Client: My target is barrier-to-autointegration factor, with this sequence: MSSTSKKHRNFIAEPIRGKRVTELPGIGETLGERLSGRGYNTADKVLGQYLVMDRDRRSFERFLRKNCNANSKQVSDCYNGLDTWSKEFL

The starting design is a 93-residue minibinder: MSRKEEVKKMLRALESFLLFLVYNDPYLLYHFANLLQSVFSDRQKKLLDKFVKKMIKILKENEGKPVEEQKKIVRKGFAEFKKEMEKILEEEQ

A model of the two together, with the target as the first chain:
Amino acid sequence: MSSTSKKHRNFIAEPIRGKRVTELPGIGETLGERLSGRGYNTADKVLGQYLVMDRDRRSFERFLRKNCNANSKQVSDCYNGLDTWSKEFL
Amino acid sequence: MSRKEEVKKMLRALESFLLFLVYNDPYLLYHFANLLQSVFSDRQKKLLDKFVKKMIKILKENEGKPVEEQKKIVRKGFAEFKKEMEKILEEEQ
């Protein structure tokens, strides 16, 4: 089982409370530092962007590319984590 | 996108974030509400400010209740607020 699949499973298993941005699937230390430098240091702040974009995949993936230079797999993994979590808990 | 559609989109985002706050710190609502300000008219902003304070109080007072009960309280309070926001939108067109 890949580390991304394990991270995805861990993320969707519980509420987001207090999670660092690096606990998001696809967001490791490098991307997390870039996001934090842009003001997105916690997972709830990234969730907020996902929500104001009306959960639109394309808009959200563009946000990640712009703010942390994530690659295609990283943006997809992050979107899928947030989308799955939101469907479970919201 | 029309202003009407933007307002409806932001109202959907706000409801989802309120449900998220059932699991989180209600004071995060202040930060999230600031993201929405540019979409709303002055009348809508005043209503939002009152609603934010009211919802933070409601969420704090109902901490510890079953999650589904808290979600019901959130949805009811939001439905009343949404109706008022949409009424203002229609009046201002």

How does it sit on the target?

Consultant: All structures and outcomes here are computed rather than measured, with each effect drawn from comparing predicted interfaces. The binder's first helix lays Met10, Ala13, Ser16 and Phe17 over target Leu51 and Val52, with Phe20 against target Leu47 and Trp85. Its Arg12 forms a salt bridge with target Asp54. The next loop meets target Arg17, the second helix adds hydrophobic contacts, and the fourth reaches target Phe89.

Client: Taking that as the baseline, is glutamate in place of Lys71 an improvement?

Consultant: No, it is predicted to be a large step backward. Lys71, on the binder's fourth helix, hydrogen-bonds to the backbone of target Phe89. Glutamate cannot donate that bond, which may be why the mutant has no reliable placement.

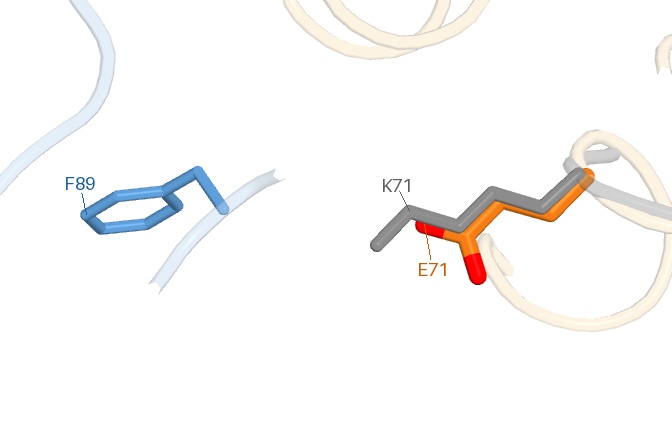
Glutamate (orange) in place of Lys71 (gray), overlaid on the earlier design's pose beside target Phe89 (blue). Dashes in these pictures mark polar contacts in a single prediction; the text follows the consensus of the predictions, so the two can differ.

Client: Should valine in place of Phe20 be considered a downgrade?

Consultant: No, it is a large predicted upgrade, and becomes the baseline. Phenylalanine contacts target Ile16, Asp44, Leu47 and Trp85. Valine gives up the first two, keeps the others and adds target Leu90. A compact side chain probably fits this hydrophobic patch more comfortably than a ring.

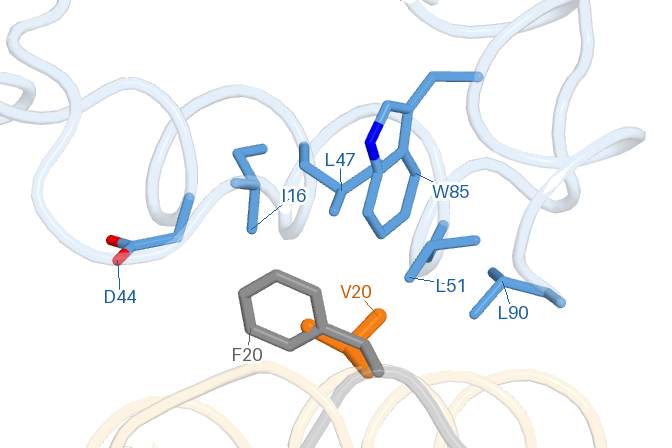
Valine in place of Phe20, among target Ile16, Asp44, Leu47, Trp85 and Leu90.

Client: Should glutamate in place of Val20, valine in place of Leu28 and aspartate in place of Leu35 go into affinity maturation?

Consultant: No, together they are expected to undermine binding. The glutamate loses target Leu90 and brings a like charge near target Asp44. On the second helix, the valine only grazes that aspartate, while binder Asp35 trades packing against target Gly48 for a glancing contact with target Gln49. Any of the three could contribute.

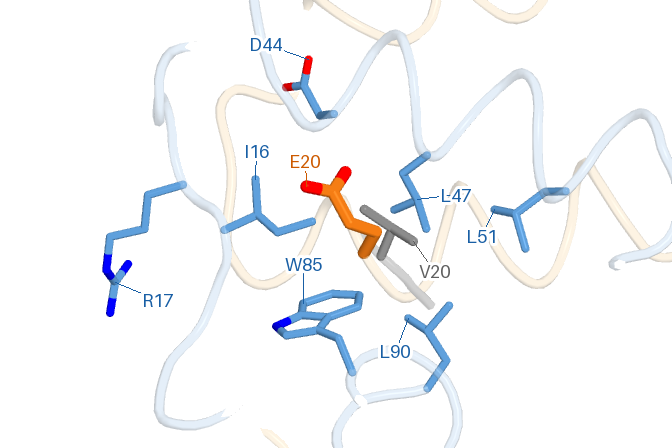
Glutamate in place of Val20, with target Asp44, Leu47, Trp85 and Leu90.

Client: True or false: with isoleucine in place of Tyr23, lysine in place of His31 and tryptophan in place of Lys71, the mutant binds less well than the baseline.

Consultant: True, predicted binding is far poorer, with no dependable bound arrangement. In the baseline, binder Tyr23 and Lys71 both hydrogen-bond to the backbone of target Phe89, and binder His31 rests against target Lys45. Replacing both donors and putting lysine beside lysine could all hurt, but the effects cannot be separated.

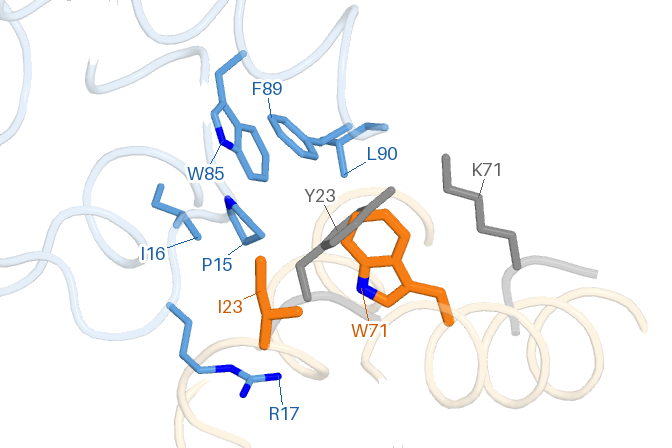
Isoleucine in place of Tyr23 and tryptophan in place of Lys71, with target Pro15, Trp85 and Phe89.

Client: Is histidine in place of Arg12 a favourable change?

Consultant: No, it is modelled as unfavourable. The first-helix salt bridge to target Asp54 becomes a hydrogen bond, and binder Lys9 loses target Met53. Shorter and mostly uncharged, histidine is probably a weaker partner for the carboxylate.

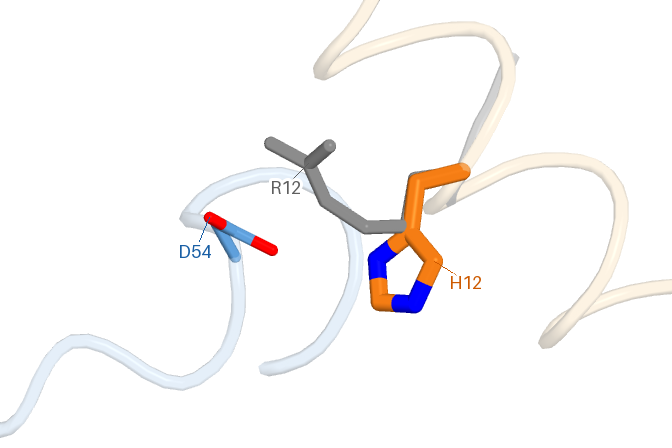
Histidine in place of Arg12, beside target Asp54.

Client: Do threonine in place of Arg12, tryptophan in place of Asp25 and aspartate in place of His31 disrupt association?

Consultant: Yes, severe disruption is predicted. The changes remove the salt bridge to target Asp54, add bulk to the loop near target Arg17 and replace the ring lying against target Lys45. The mutant cannot be placed with confidence, and no single change can be blamed.

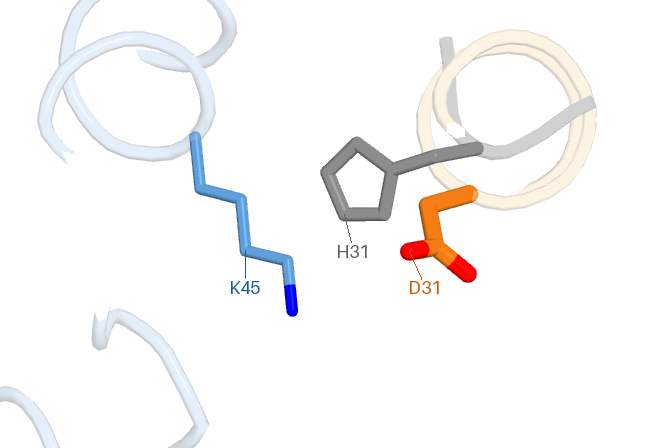
Aspartate in place of His31, beside target Lys45.

Client: Does lysine in place of Phe17 improve on the baseline?

Consultant: No, it is a large computed step backward. This first-helix ring covers target Gly48 and Leu51, and with lysine no convincing complex emerges. Burying a charge against that nonpolar surface is likely to be costly.

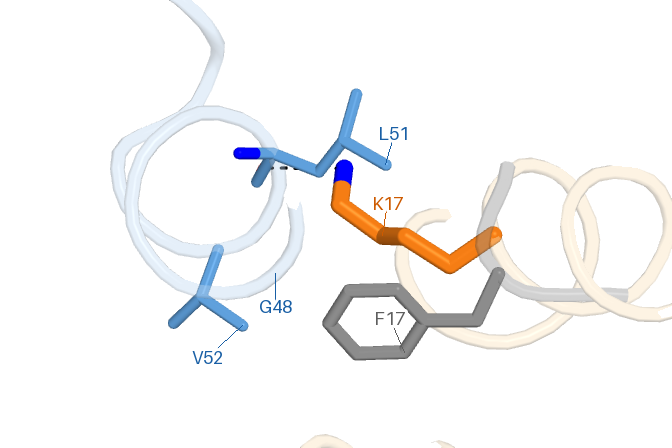
Lysine in place of Phe17, with target Gly48, Leu51 and Val52.

Client: Is threonine in place of Arg75 a downgrade?

Consultant: No, the prediction is essentially a lateral move, so the baseline stays. This fourth-helix arginine only brushes target Leu90, and threonine makes no consistent contact. There seems to be little to lose.

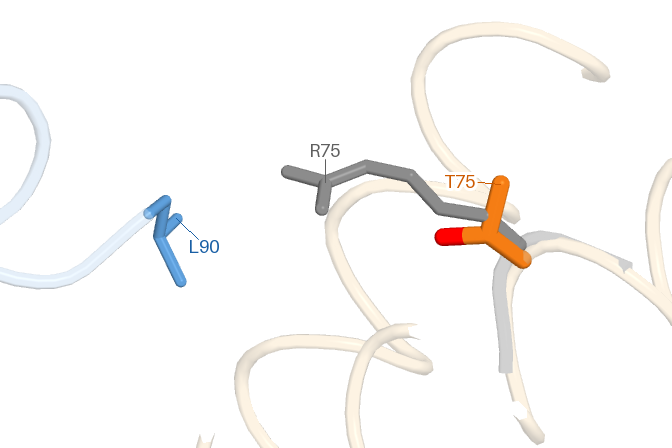
Threonine in place of Arg75, near target Leu90.

Client: Does tyrosine in place of Arg12 belong in affinity maturation?

Consultant: No, it is expected to weaken binding. Tyrosine merely skims target Asp54 and Arg55. Binder Lys9 takes over the salt bridge to that aspartate but loses target Met53, apparently an incomplete compensation. As with histidine, arginine's charge and reach seem to be missed.

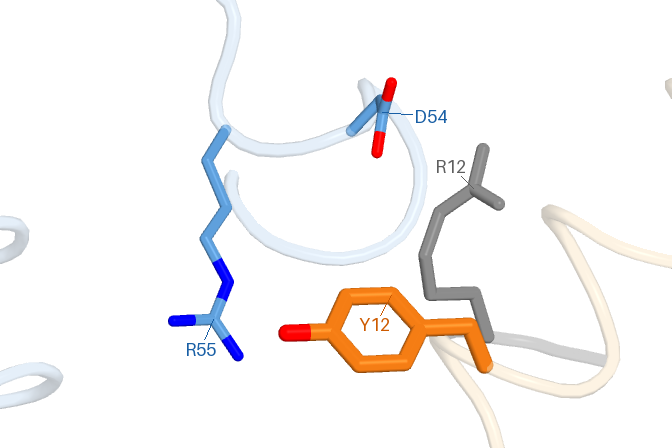
Tyrosine in place of Arg12, with target Asp54 and Arg55.

Client: True or false: isoleucine in place of Lys9, threonine in place of Tyr23 and tryptophan in place of Asn24 leave binding weaker.

Consultant: True, it is predicted to be much weaker, and the mutant's position is uncertain. In the baseline, the lysine lies against target Met53 and Asp54, the tyrosine against target Pro15 and Phe89, and the asparagine hydrogen-bonds to target Asp44. With three contact sites altered at once, the cause remains open.

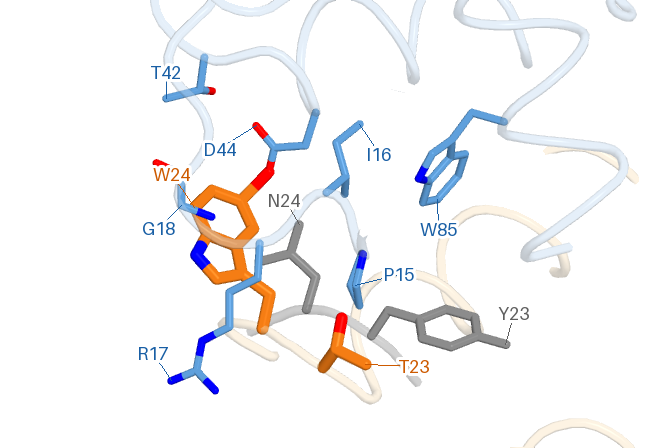
Tryptophan in place of Asn24 and threonine in place of Tyr23, with target Pro15, Arg17, Asp44 and Trp85.

Client: Could you say whether tyrosine in place of Asn24 is favourable?

Consultant: It is strongly unfavourable in the prediction. This loop asparagine leans on target Arg17 and hydrogen-bonds to target Asp44. Tyrosine spreads across target Ile16, Arg17, Gly18 and Asp44 without that bond. The wider contact does not help, perhaps because the ring is too bulky for the loop to sit well.

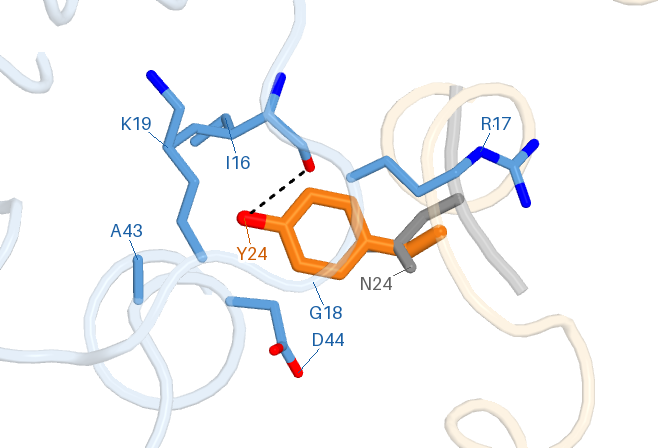
Tyrosine in place of Asn24, with target Ile16, Arg17, Gly18 and Asp44.

Client: Does arginine in place of Tyr23 disrupt association?

Consultant: Yes, modelled association suffers. At the end of the first helix, tyrosine sits against target Pro15 and Phe89 and hydrogen-bonds to the latter's backbone. Arginine keeps none of this and only grazes target Arg17, whose like charge may add a penalty.

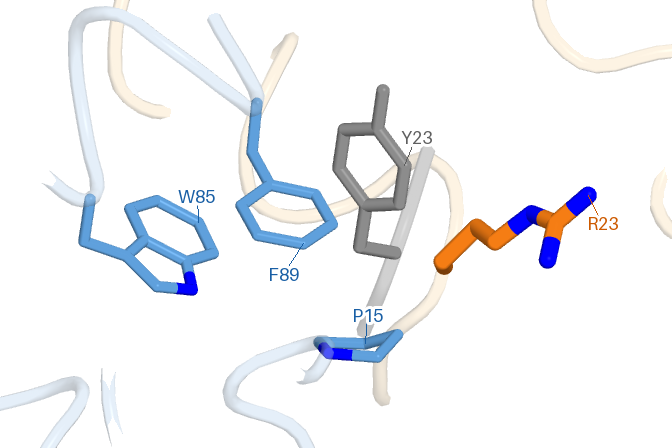
Arginine in place of Tyr23, with target Pro15, Trp85 and Phe89.

Client: Is the mutant with isoleucine in place of Lys9, lysine in place of Leu36 and aspartate in place of Glu63 an improvement?

Consultant: No, it is a predicted step backward. The isoleucine keeps target Asp54 but loses target Met53, and the other two changes remove faint contacts with target Val52 and Arg17. Binder His31 also leaves target Lys45. New packing by binder Ala13 and Leu35 apparently fails to offset the combined losses.

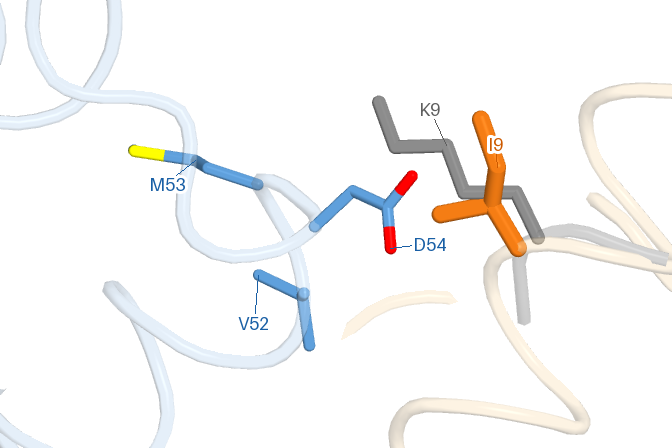
Isoleucine in place of Lys9, with target Val52, Met53 and Asp54.

Client: Should we count phenylalanine in place of Met10 as a downgrade?

Consultant: Yes, a computed downgrade. Both side chains reach target Val52 from the first helix. Binder Lys9 loses target Met53, while binder Ala13 and Leu35 gain packing, so the contacts do not clearly explain the result.

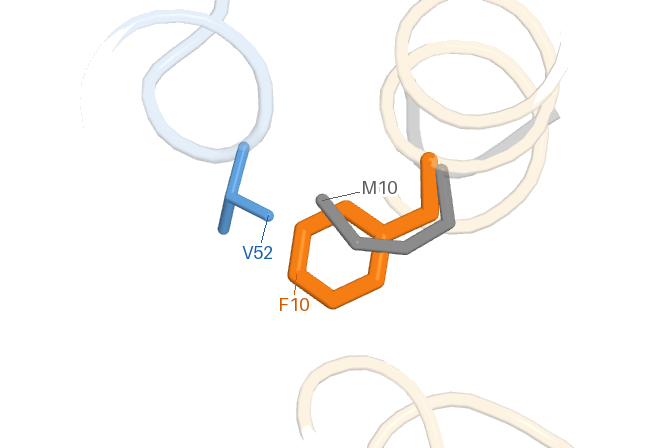
Phenylalanine in place of Met10, beside target Val52.

Client: Should threonine in place of Val20 go into affinity maturation?

Consultant: No, it is expected to undermine binding. Threonine has nearly valine's shape and likewise touches target Leu47, Trp85 and Leu90, though binder His31 loses target Lys45. The likely cost is a hydroxyl in a greasy patch, suggesting that the side chain needs to be nonpolar as well as small.

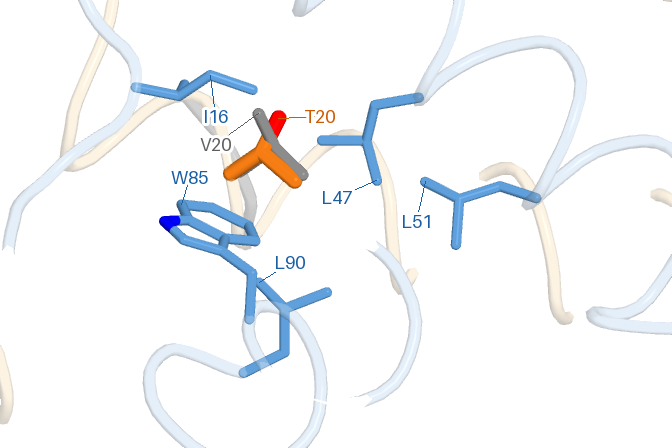
Threonine in place of Val20, among target Leu47, Trp85 and Leu90.

Client: True or false: with aspartate in place of Asn24, the binder no longer binds as well as the baseline.

Consultant: False, it is predicted to bind better, and this becomes the baseline. Aspartate stays against target Arg17 and adds target Ile16, while binder Phe17 gains target Val52. Attraction to the arginine may help, but the hydrogen bond to target Asp44 gives way to a close like charge, so the explanation is only partial.

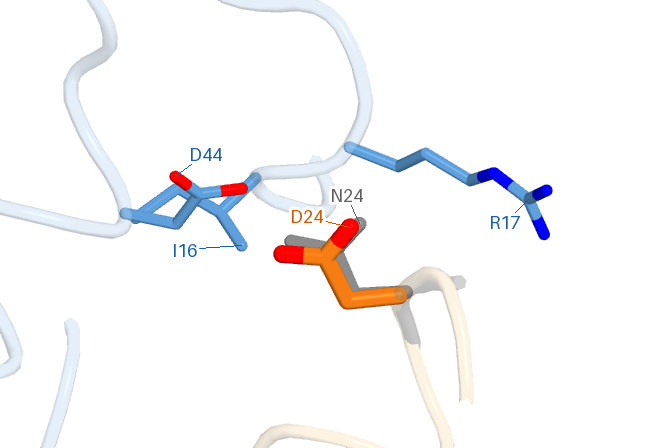
Aspartate in place of Asn24, with target Ile16, Arg17 and Asp44.

Client: Do glutamine in place of Tyr23, tryptophan in place of His31 and valine in place of Ala33 disrupt association?

Consultant: No, they are predicted to promote it, and all three join the baseline. Glutamine keeps target Pro15 but gives up target Phe89. On the second helix, tryptophan keeps target Lys45 and adds target Tyr40, while valine, like the alanine it replaces, has no lasting target contact. Binder Ala13 also gains target Leu51 and Val52, though some packing elsewhere is lost. Tryptophan's broader ring may help, but no mutant isolates it.

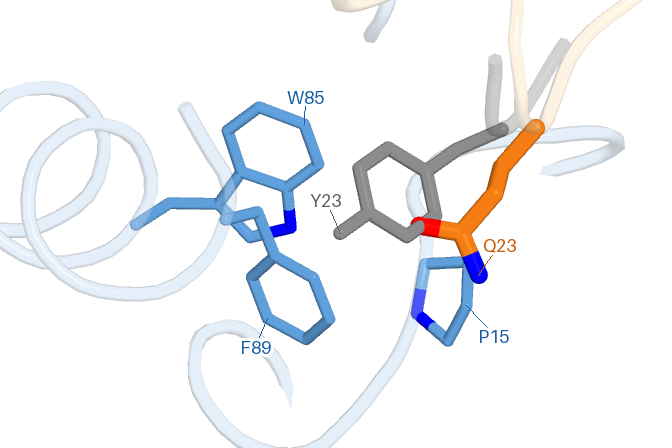
Glutamine in place of Tyr23, with target Pro15, Trp85 and Phe89.

Client: Which design ranks best overall?

Consultant: The one carrying Val20, Gln23, Asp24, Trp31 and Val33, which has a confidently modelled interface and is predicted to bind far better than the start: MSRKEEVKKMLRALESFLLVLVQDDPYLLYWFVNLLQSVFSDRQKKLLDKFVKKMIKILKENEGKPVEEQKKIVRKGFAEFKKEMEKILEEEQ

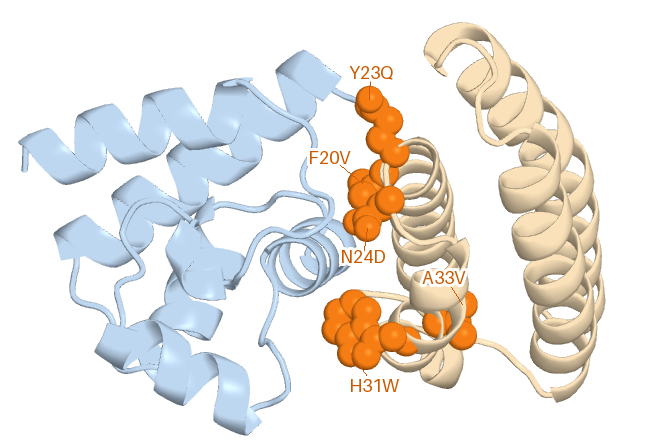
The final complex, with the target pale blue, the binder pale orange and side chains that differ from the start as orange spheres.

Client: What does this target want from a binder?

Consultant: The predictions favour a nonpolar face over target Gly48, Leu51 and Val52, supplied here by binder Met10, Ala13, Phe17, Phe32, Leu35 and Leu36. At binder position 20 they favour a compact hydrophobe against target Leu47, Trp85 and Leu90. Around that core, they prefer arginine at binder position 12 for target Asp54, lysine at 71 for the backbone of target Phe89, and a short aspartate at 24 beside target Arg17. Binder Gln23, Trp31 and Val33 are supported only as a set.

On the binder, the predictions argue against lysine at 17, a bulky or polar residue at 20, aromatic rings at 10, 12 or 24, arginine at 23 and charge reversal at 71.